Engineer: The target is an XRE family transcriptional regulator, possibly a single domain of it: MKLTALAERTGNWWAIEVPEVPGLFTQVKRLGQVDAMVRDAAAALIGEPEDSFDVDIQPQIPETVAELIDHAKQLTEEAGKVQRNASMETKKAATLLQQEGMTVRDIGVVMGVSYQRISQILAD

The starting nanobody, numbered sequentially along its chain, is: QVQLQESGGGLVQPGGSLTLSCAASGYTLPIIGMGWFRQAPGKENEGVAAINLSNGRTTYADSVKGRFTISRDNAKDTVYLRMNSLKPEDTAIYYCASGTFDKSTEKQYYYWGQGTQVTVSS

Predicted complex (target, then binder):
């Protein structure tokens, strides 16, 4: 049975509601406690074993903060793509220079990268 | 001691209406929520409707949305379940339930009434 644990910050506590179980209200100090507390409450209220539930924890945060978090994740993902592209082009360049007979030390000077790093790139 | 007293159950024809009430007393901890559960023969206990007493939000089971309404007395120790457009599938024992939370022990406590029978039959 899927349970959605809506966690709302209230002072120093997280207030928990579960829409799938009308009447399940509880509180925890830390979000890490939500899974166990919701399973215990649901088992007591509807009589199913605690391990029969699938708990999805949804902290309720202001929409503007949620948008900032999502934007930060998007930027991190885009930075990863740029980093992978740079790594690919670095490997292409080092490979072409090696095919021309350059040593890893000379390739490192040309590309502005340590020769140890060039050796690692070419060994992959 | 914590007591929950239900009333308002009975026999009603399909399409009819009933209003259940639940009076709560004897609490030493703040009540964080009150609501109604029901159990039909051979079925699991099912949450029907609840009200969060700290913010007034209501929650309903999908099977009763649009037909049932939970409300509370301004004194917040009594809740009501107005049941409209009743169906044979609504036949069950209806239990009032409440929850308290003890912040010092971090424990949730659940309290139940004795139940009131609702029968929807021709």
């Amino acid at each position: 049975m899927k349970l959605t644990a809506l966690a709302e910050r209230t002072g120093n506590w997280w207030a928990i509601e579960v829409p799938e179980v009308p009447g399940l209200f509880t509180q925890v100090k830390r979000l890490g406690q939500v899974d166990a507390m919701v399973r215990d409450a649901a088992a007591a209220l509807i009589g199913e074993p605690e391990d029969s539930f699938d708990v999805d924890i949804q902290p309720q945060i202001p929409e503007t903060v949620a948008e900032l978090i999502d934007h930060a994740k998007q930027l991190t993902e885009e930075a990863g793509k740029v980093q992978r592209n740079a790594s690919m082009e670095t490997k292409k360049a080092a490979t072409l220079l090696q095919q021309e007979g350059m040593t890893v030390r000379d390739i490192g000077v040309v590309m502005g990268v340590s020769y140890q790093r060039i050796s690692q790139i070419l060994a992959d | 001691q914590v007591q929950l007293q239900e009333s308002g159950g009975g026999l009603v024809q399909p399409g009819g209406s009933l209003t259940l009430s639940c009076a709560a007393s004897g609490y030493t901890l703040p009540i964080i929520g009150m609501g109604w559960f029901r159990q039909a023969p051979g079925k699991e206990n099912e949450g029907v409707a609840a009200i969060n007493l700290s913010n007034g939000r209501t929650t309903y089971a999908d099977s009763v949305k649009g037909r049932f309404t939970i409300s509370r007395d301004n004194a917040k120790d009594t809740v009501y379940l107005r049941m409209n457009s009743l169906k044979p599938e609504d036949t069950a024992i209806y239990y009032c339930a409440s929850g308290t939370f003890d912040k010092s022990t971090e424990k949730q406590y659940y309290y139940w009434g004795q139940g009131t029978q609702v029968t929807v039959s021709s």

Analyst: All the structures and binding effects here come from computer prediction, with no laboratory measurement behind them.

Engineer: What does G33E+F101W do to the nanobody?

Analyst: It is predicted to impair binding severely, leaving no reliable pose. In the starting design, CDR1's G33 grazes target F25, while CDR3's F101 rests against target W13 and Q27. Glutamate may bring bulk and charge to a tight spot, but this trial cannot separate the two swaps.

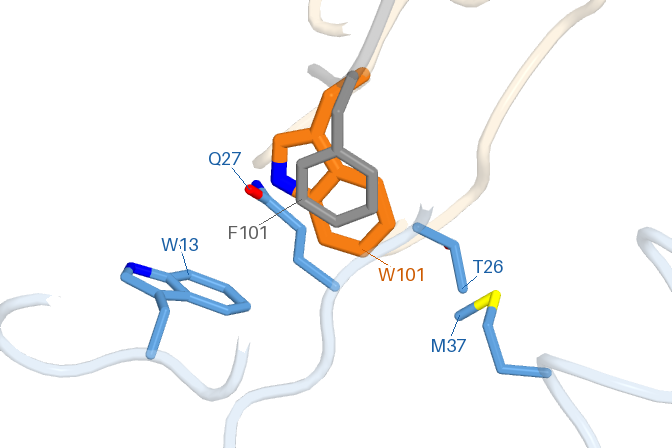
F101W is shown by target W13, T26, Q27 and M37, with the old side chain gray, the new one orange and target residues blue. The close-ups each come from a single predicted structure, whose polar contacts are dashed; the text counts only contacts that most of the models share.

Engineer: How about A50V+E106L?

Analyst: Predicted binding falls sharply, again without a dependable pose. CDR2's A50 sits against target P22 and F25, where branched valine may not fit. CDR3's E106 lies on target W13 and forms a salt bridge with target K29, which leucine cannot do.

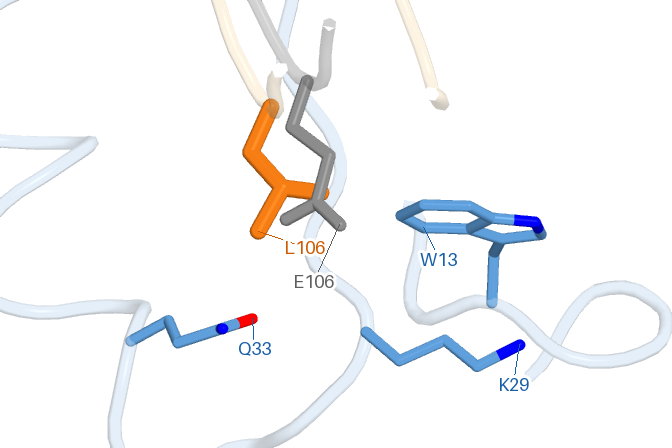
E106L is shown with target W13, K29 and Q33.

Engineer: And N52W+N55H+E106W+Q108L?

Analyst: That is predicted to impair binding, and the pose is uncertain. N52 in CDR2 hydrogen-bonds to target E17, Q108 in CDR3 to target T26, and E106 pairs with target K29. Replacing all three polar partners probably costs more than the added hydrophobic surface returns. N55 only skirts target E8 and E17.

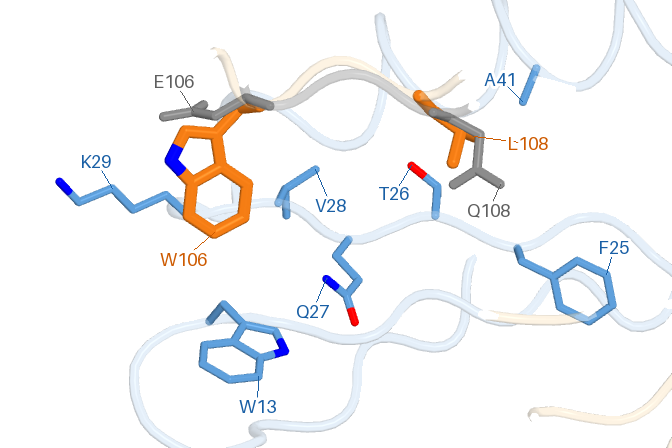
E106W and Q108L appear with target W13, F25, T26, Q27 and K29.

Engineer: What happens with T59G+Y110H?

Analyst: The model predicts much weaker binding and cannot place the nanobody reliably. CDR2's T59 leans on target loop residues P19 and P22, and CDR3's Y110 covers target helix residues A41 and L45. Glycine and the smaller, more polar histidine likely cover these nonpolar patches poorly.

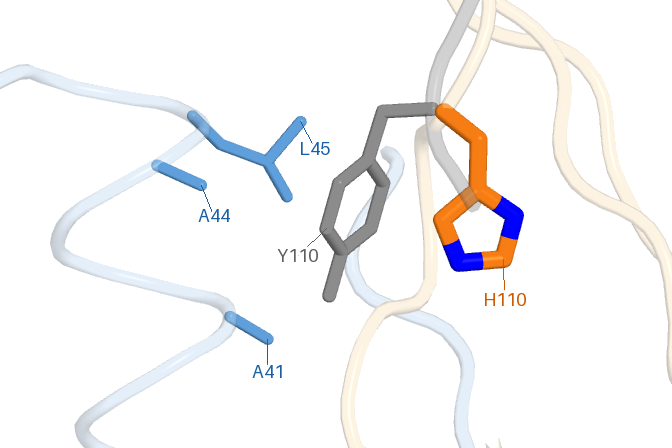
Y110H is overlaid on the earlier pose, by target A41, A44 and L45.

Engineer: What about F101S+Y110E?

Analyst: Binding is predicted to suffer heavily, with no trustworthy pose. Serine removes the ring lying on target W13, and glutamate puts a charge where tyrosine meets the target's hydrophobic L45. Either could be responsible, and the starting design remains the incumbent.

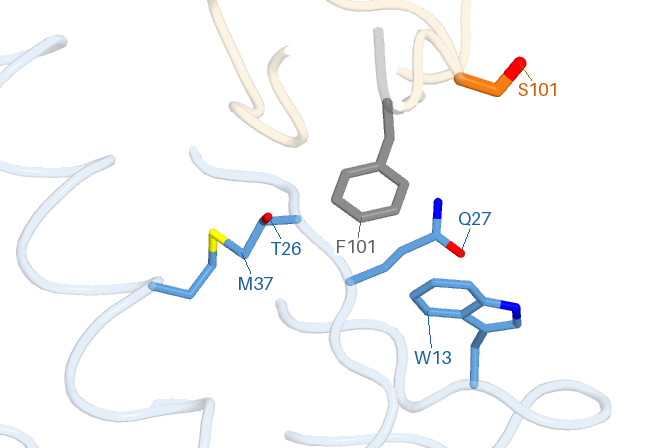
F101S is overlaid on the earlier pose, by target W13, T26, Q27 and M37.

Engineer: How does I32L+K103Y fare?

Analyst: It is predicted to improve binding and becomes the incumbent. In CDR1, I32 touches only target F25, whereas leucine, branching farther from the backbone, also reaches target T26 and Q27. In CDR3, tyrosine keeps lysine's contact with target W13 and adds both packing and a hydrogen bond to target Q27. Both swaps plausibly contribute.

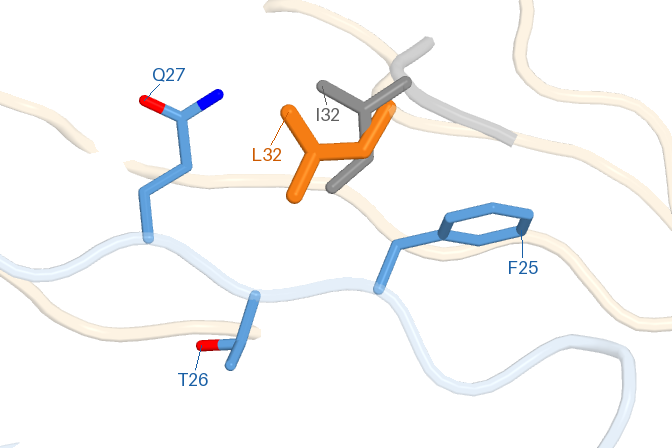
I32L is shown with target F25, T26 and Q27.

Engineer: Building on that, L53S+F101W?

Analyst: Predicted binding improves, so both swaps carry forward. CDR2's position 53 has no lasting target contact either way. W101 meets target W13 and Q27 as phenylalanine does, perhaps over a broader face. Q108 gains packing on target T26, but L32 loses target T26 and Q27, and Y103 no longer packs against Q27, so the contacts do not clearly explain the gain. F101W being tolerated here points to G33E as the first trial's problem.

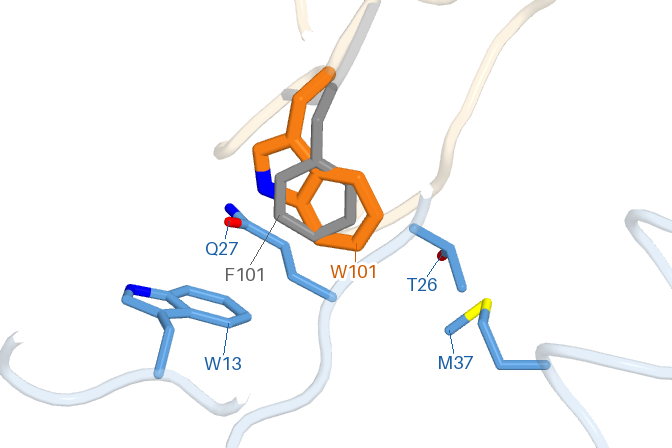
F101W is shown with target W13, T26, Q27 and M37.

Engineer: What comes of G33L+N52L?

Analyst: A large loss of binding is predicted, with no settled pose. N52 both touches target F25 and hydrogen-bonds to target E17, and leucine cannot make that bond. A leucine at the nanobody's position 33 may also crowd F25.

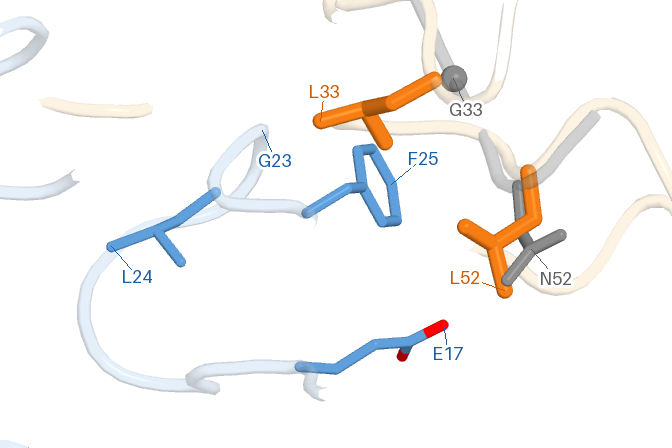
N52L and G33L are overlaid on the earlier pose, by target E17, G23, L24 and F25.

Engineer: And W101T+Y103I+E106F+Q108L?

Analyst: These are predicted to impair binding greatly, and the pose is unreliable. The incumbent's W101, Y103 and E106 all contact target W13, and E106 pairs with target K29. The swaps remove two of those rings and the charge, plus Q108's hydrogen bonds to target T26 and D40. Blame cannot be assigned to any one.

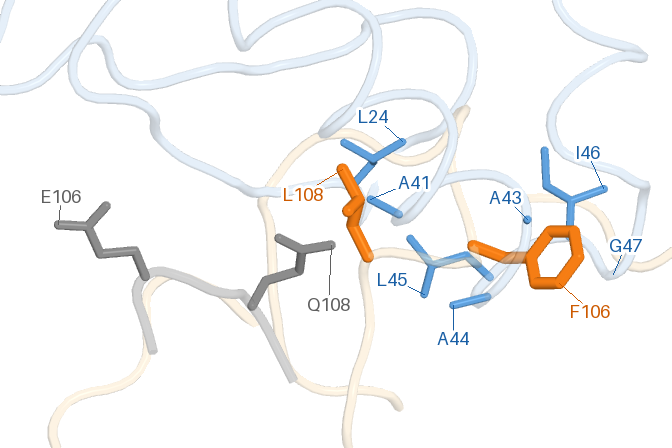
Q108L and E106F are overlaid on the earlier pose, with target L24, A41, A44 and L45 among the residues drawn.

Engineer: What of G33N+T59I+Y103I+Y110F?

Analyst: Predicted binding drops steeply, with no credible pose. The incumbent's Y110 hydrogen-bonds to the backbone of target F25, which phenylalanine, lacking the hydroxyl, may be unable to copy. Y103's ring also leaves target W13, and larger side chains arrive beside target F25 and P22, so several causes are possible.

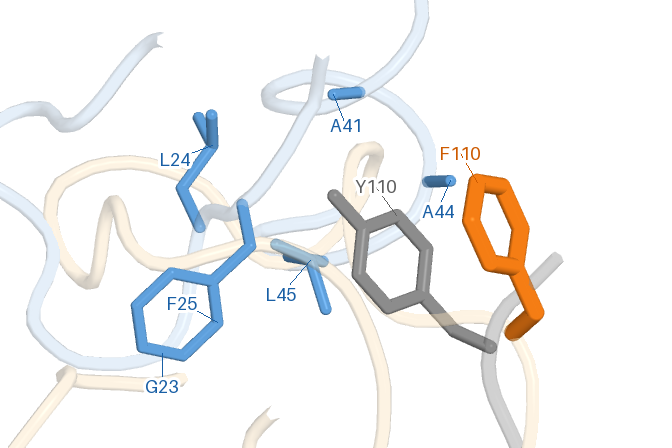
Y110F is overlaid on the earlier pose, by target G23, L24, F25, A41 and L45.

Engineer: How about M34E+G99A+E106D+Q108L?

Analyst: This set is predicted to improve binding, giving a new incumbent. In CDR3, alanine at 99 adds a contact with target F25 that glycine lacks, and D106 keeps both target W13 and the salt bridge to K29. L108 stays against target T26 but gives up target A41 and glutamine's hydrogen bonds, so those appear dispensable. CDR1's position 34 only brushes F25, before and after.

Elsewhere, L32 regains target T26, Y103 hydrogen-bonds to target Q27, and Y110 bonds to the backbone of target G23. Y110 loses target A41, and framework F37 loses target V21. Filling space beside F25 while keeping the charge pair may explain the gain, though no swap is isolated.

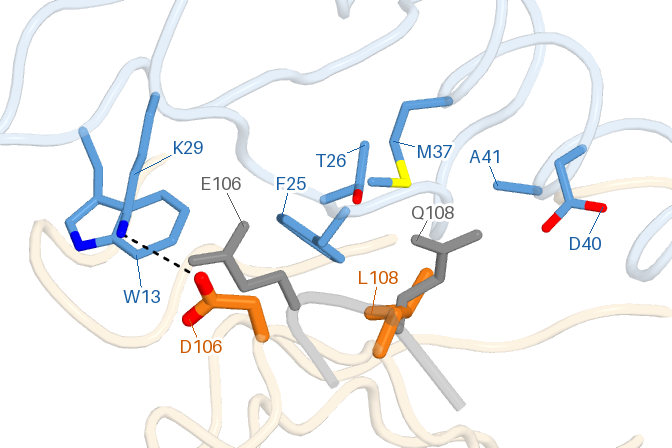
Q108L and E106D are shown with target W13, T26, K29, D40 and A41.

Engineer: From there, L32I+T59I+D106N+L108Y?

Analyst: Binding is predicted to be far weaker. I59 adds contacts with target E17 and P19, and Y108 lies on target M37 and A41, hydrogen-bonding to D40 and the A41 backbone. However, neutral N106 loses the salt bridge to target K29 and most of its contact with W13. I32 loses target Q27, and N52 slips off target F25. The new contacts apparently cannot make up for those lost.

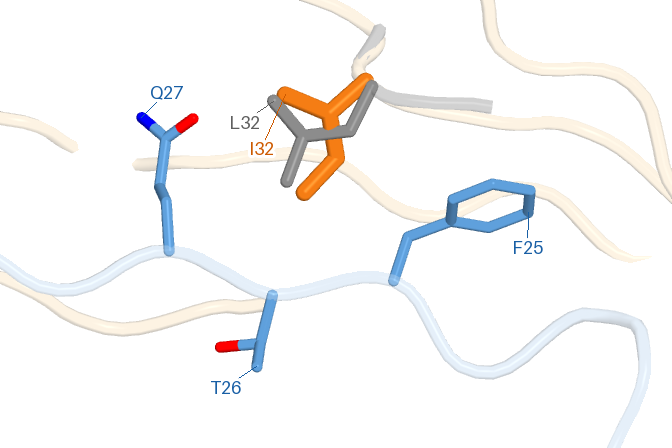
L32I is shown with target F25, T26 and Q27.

Engineer: What does T59Q+Y110M give?

Analyst: It is predicted to impair binding badly, with no convincing pose. Methionine could still cover target L45, but it lacks tyrosine's hydroxyl for bonding to the target backbone around G23 and F25. Glutamine may also suit target P22 less well than compact threonine.

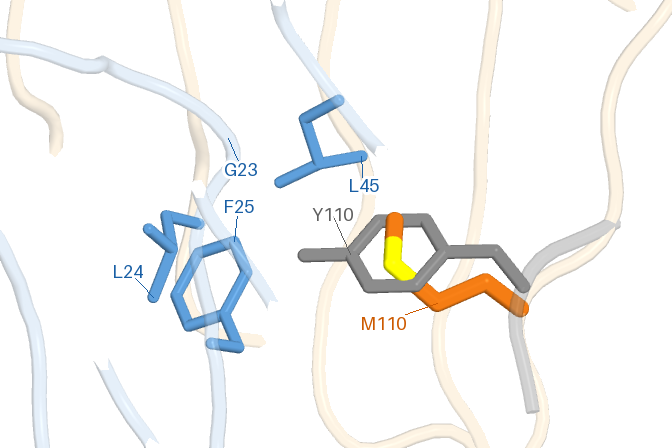
Y110M is overlaid on the earlier pose, by target G23, L24, F25 and L45.

Engineer: And G33A+A99L?

Analyst: The prediction is a major loss of binding, with the pose unresolved. The nanobody's G33 and A99 both border target F25, and both swaps add bulk there. The space beside that ring may take an alanine at 99 and little more.

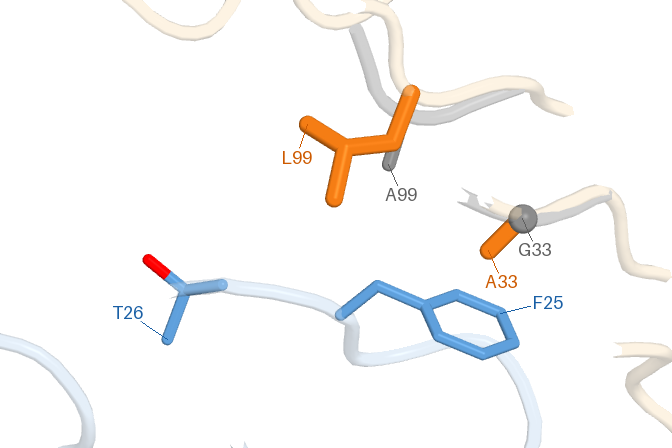
G33A and A99L are overlaid on the earlier pose, by target F25 and T26.

Engineer: What about L32G+T59L?

Analyst: Much poorer binding is predicted, and no pose stands out. Glycine removes the side chain spanning target F25, T26 and Q27, while leucine changes the shape presented to target P22. Smaller and larger replacements for T59 alike appear in losing designs, though always alongside other swaps.

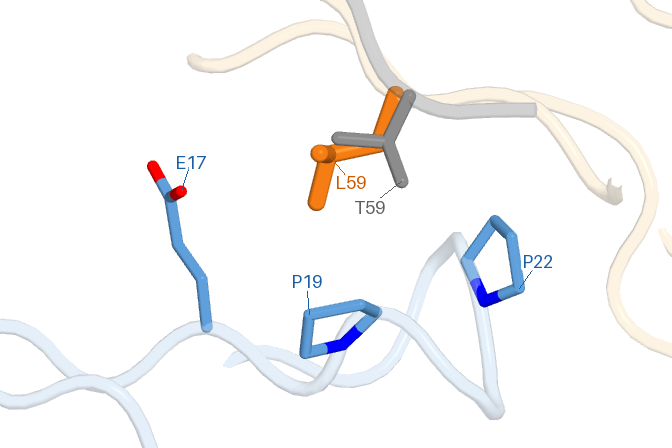
T59L is shown with target E17, P19 and P22.

Engineer: How does Y103H+D106R do?

Analyst: The pair is predicted to impair binding strongly. Both new residues still touch target W13, but histidine loses the hydrogen bond to target Q27. Arginine replaces the salt bridge to target K29 with a like charge that probably repels it. N52 gains packing on target E17, seemingly too little to compensate.

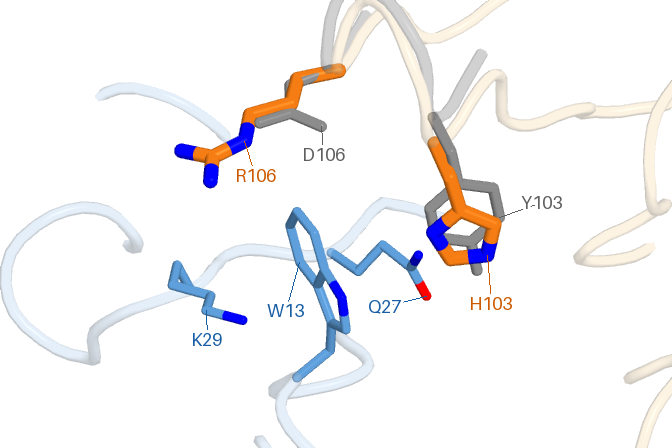
D106R and Y103H are shown with target W13, Q27 and K29.

Engineer: And L32I+Y103R?

Analyst: Predicted binding declines markedly. Isoleucine keeps target F25 but loses T26 and Q27, while arginine keeps target W13 but loses the hydrogen bond to Q27. This nearly reverses I32L+K103Y, supporting the idea that reaching this target strand matters.

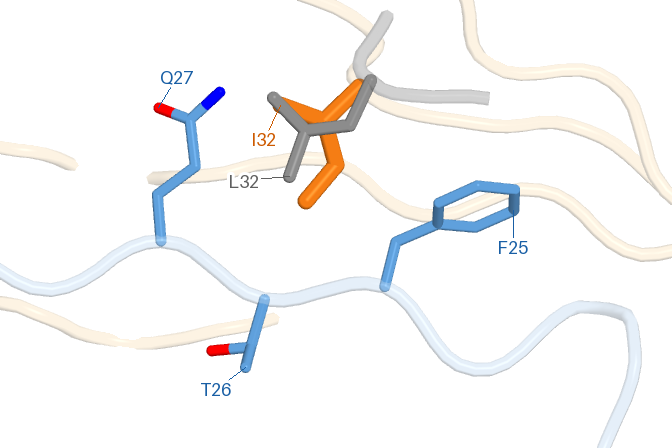
L32I is shown with target F25, T26 and Q27.

Engineer: Which design comes out best overall?

Analyst: The incumbent, carrying I32L+M34E+L53S+G99A+F101W+K103Y+E106D+Q108L. It is predicted to bind far better than the start, with a confidently modelled interface: QVQLQESGGGLVQPGGSLTLSCAASGYTLPILGEGWFRQAPGKENEGVAAINSSNGRTTYADSVKGRFTISRDNAKDTVYLRMNSLKPEDTAIYYCASATWDYSTDKLYYYWGQGTQVTVSS

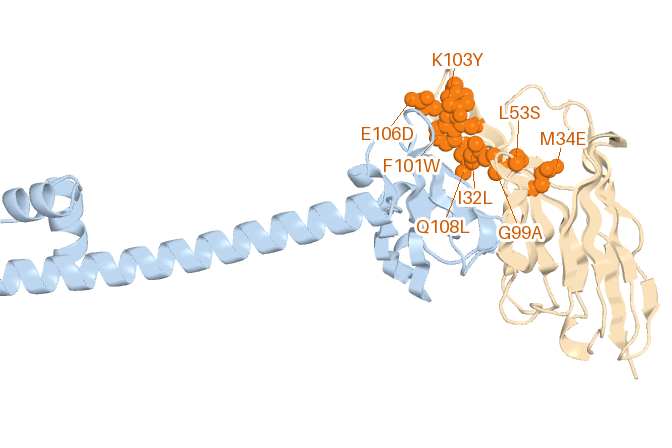
The whole final complex shows the target in pale blue, the nanobody in pale orange and side chains that differ from the start as orange spheres.

Engineer: So what does this target want from a binder?

Analyst: The predictions favor a close fit around target F25, with small nanobody residues at G33, A50 and A99, and L32 extending to target T26 and Q27. Target W13 suits the aromatic W101 and Y103, the latter also hydrogen-bonding to Q27. Target K29 calls for an acidic residue at 106.

In CDR2, the favored designs keep N52 bonded to target E17, R57 paired with target E8 and E17, and compact T59 against target P22. Target L45 is covered by framework F37 and W112 together with Y110, which also hydrogen-bonds to the target backbone.

The predictions argue against crowding target F25, placing a neutral or positive residue opposite target K29, giving up contact with target Q27, or replacing the nanobody's aromatics with smaller or charged side chains. Since every trial combines swaps, these preferences for individual positions remain inferences.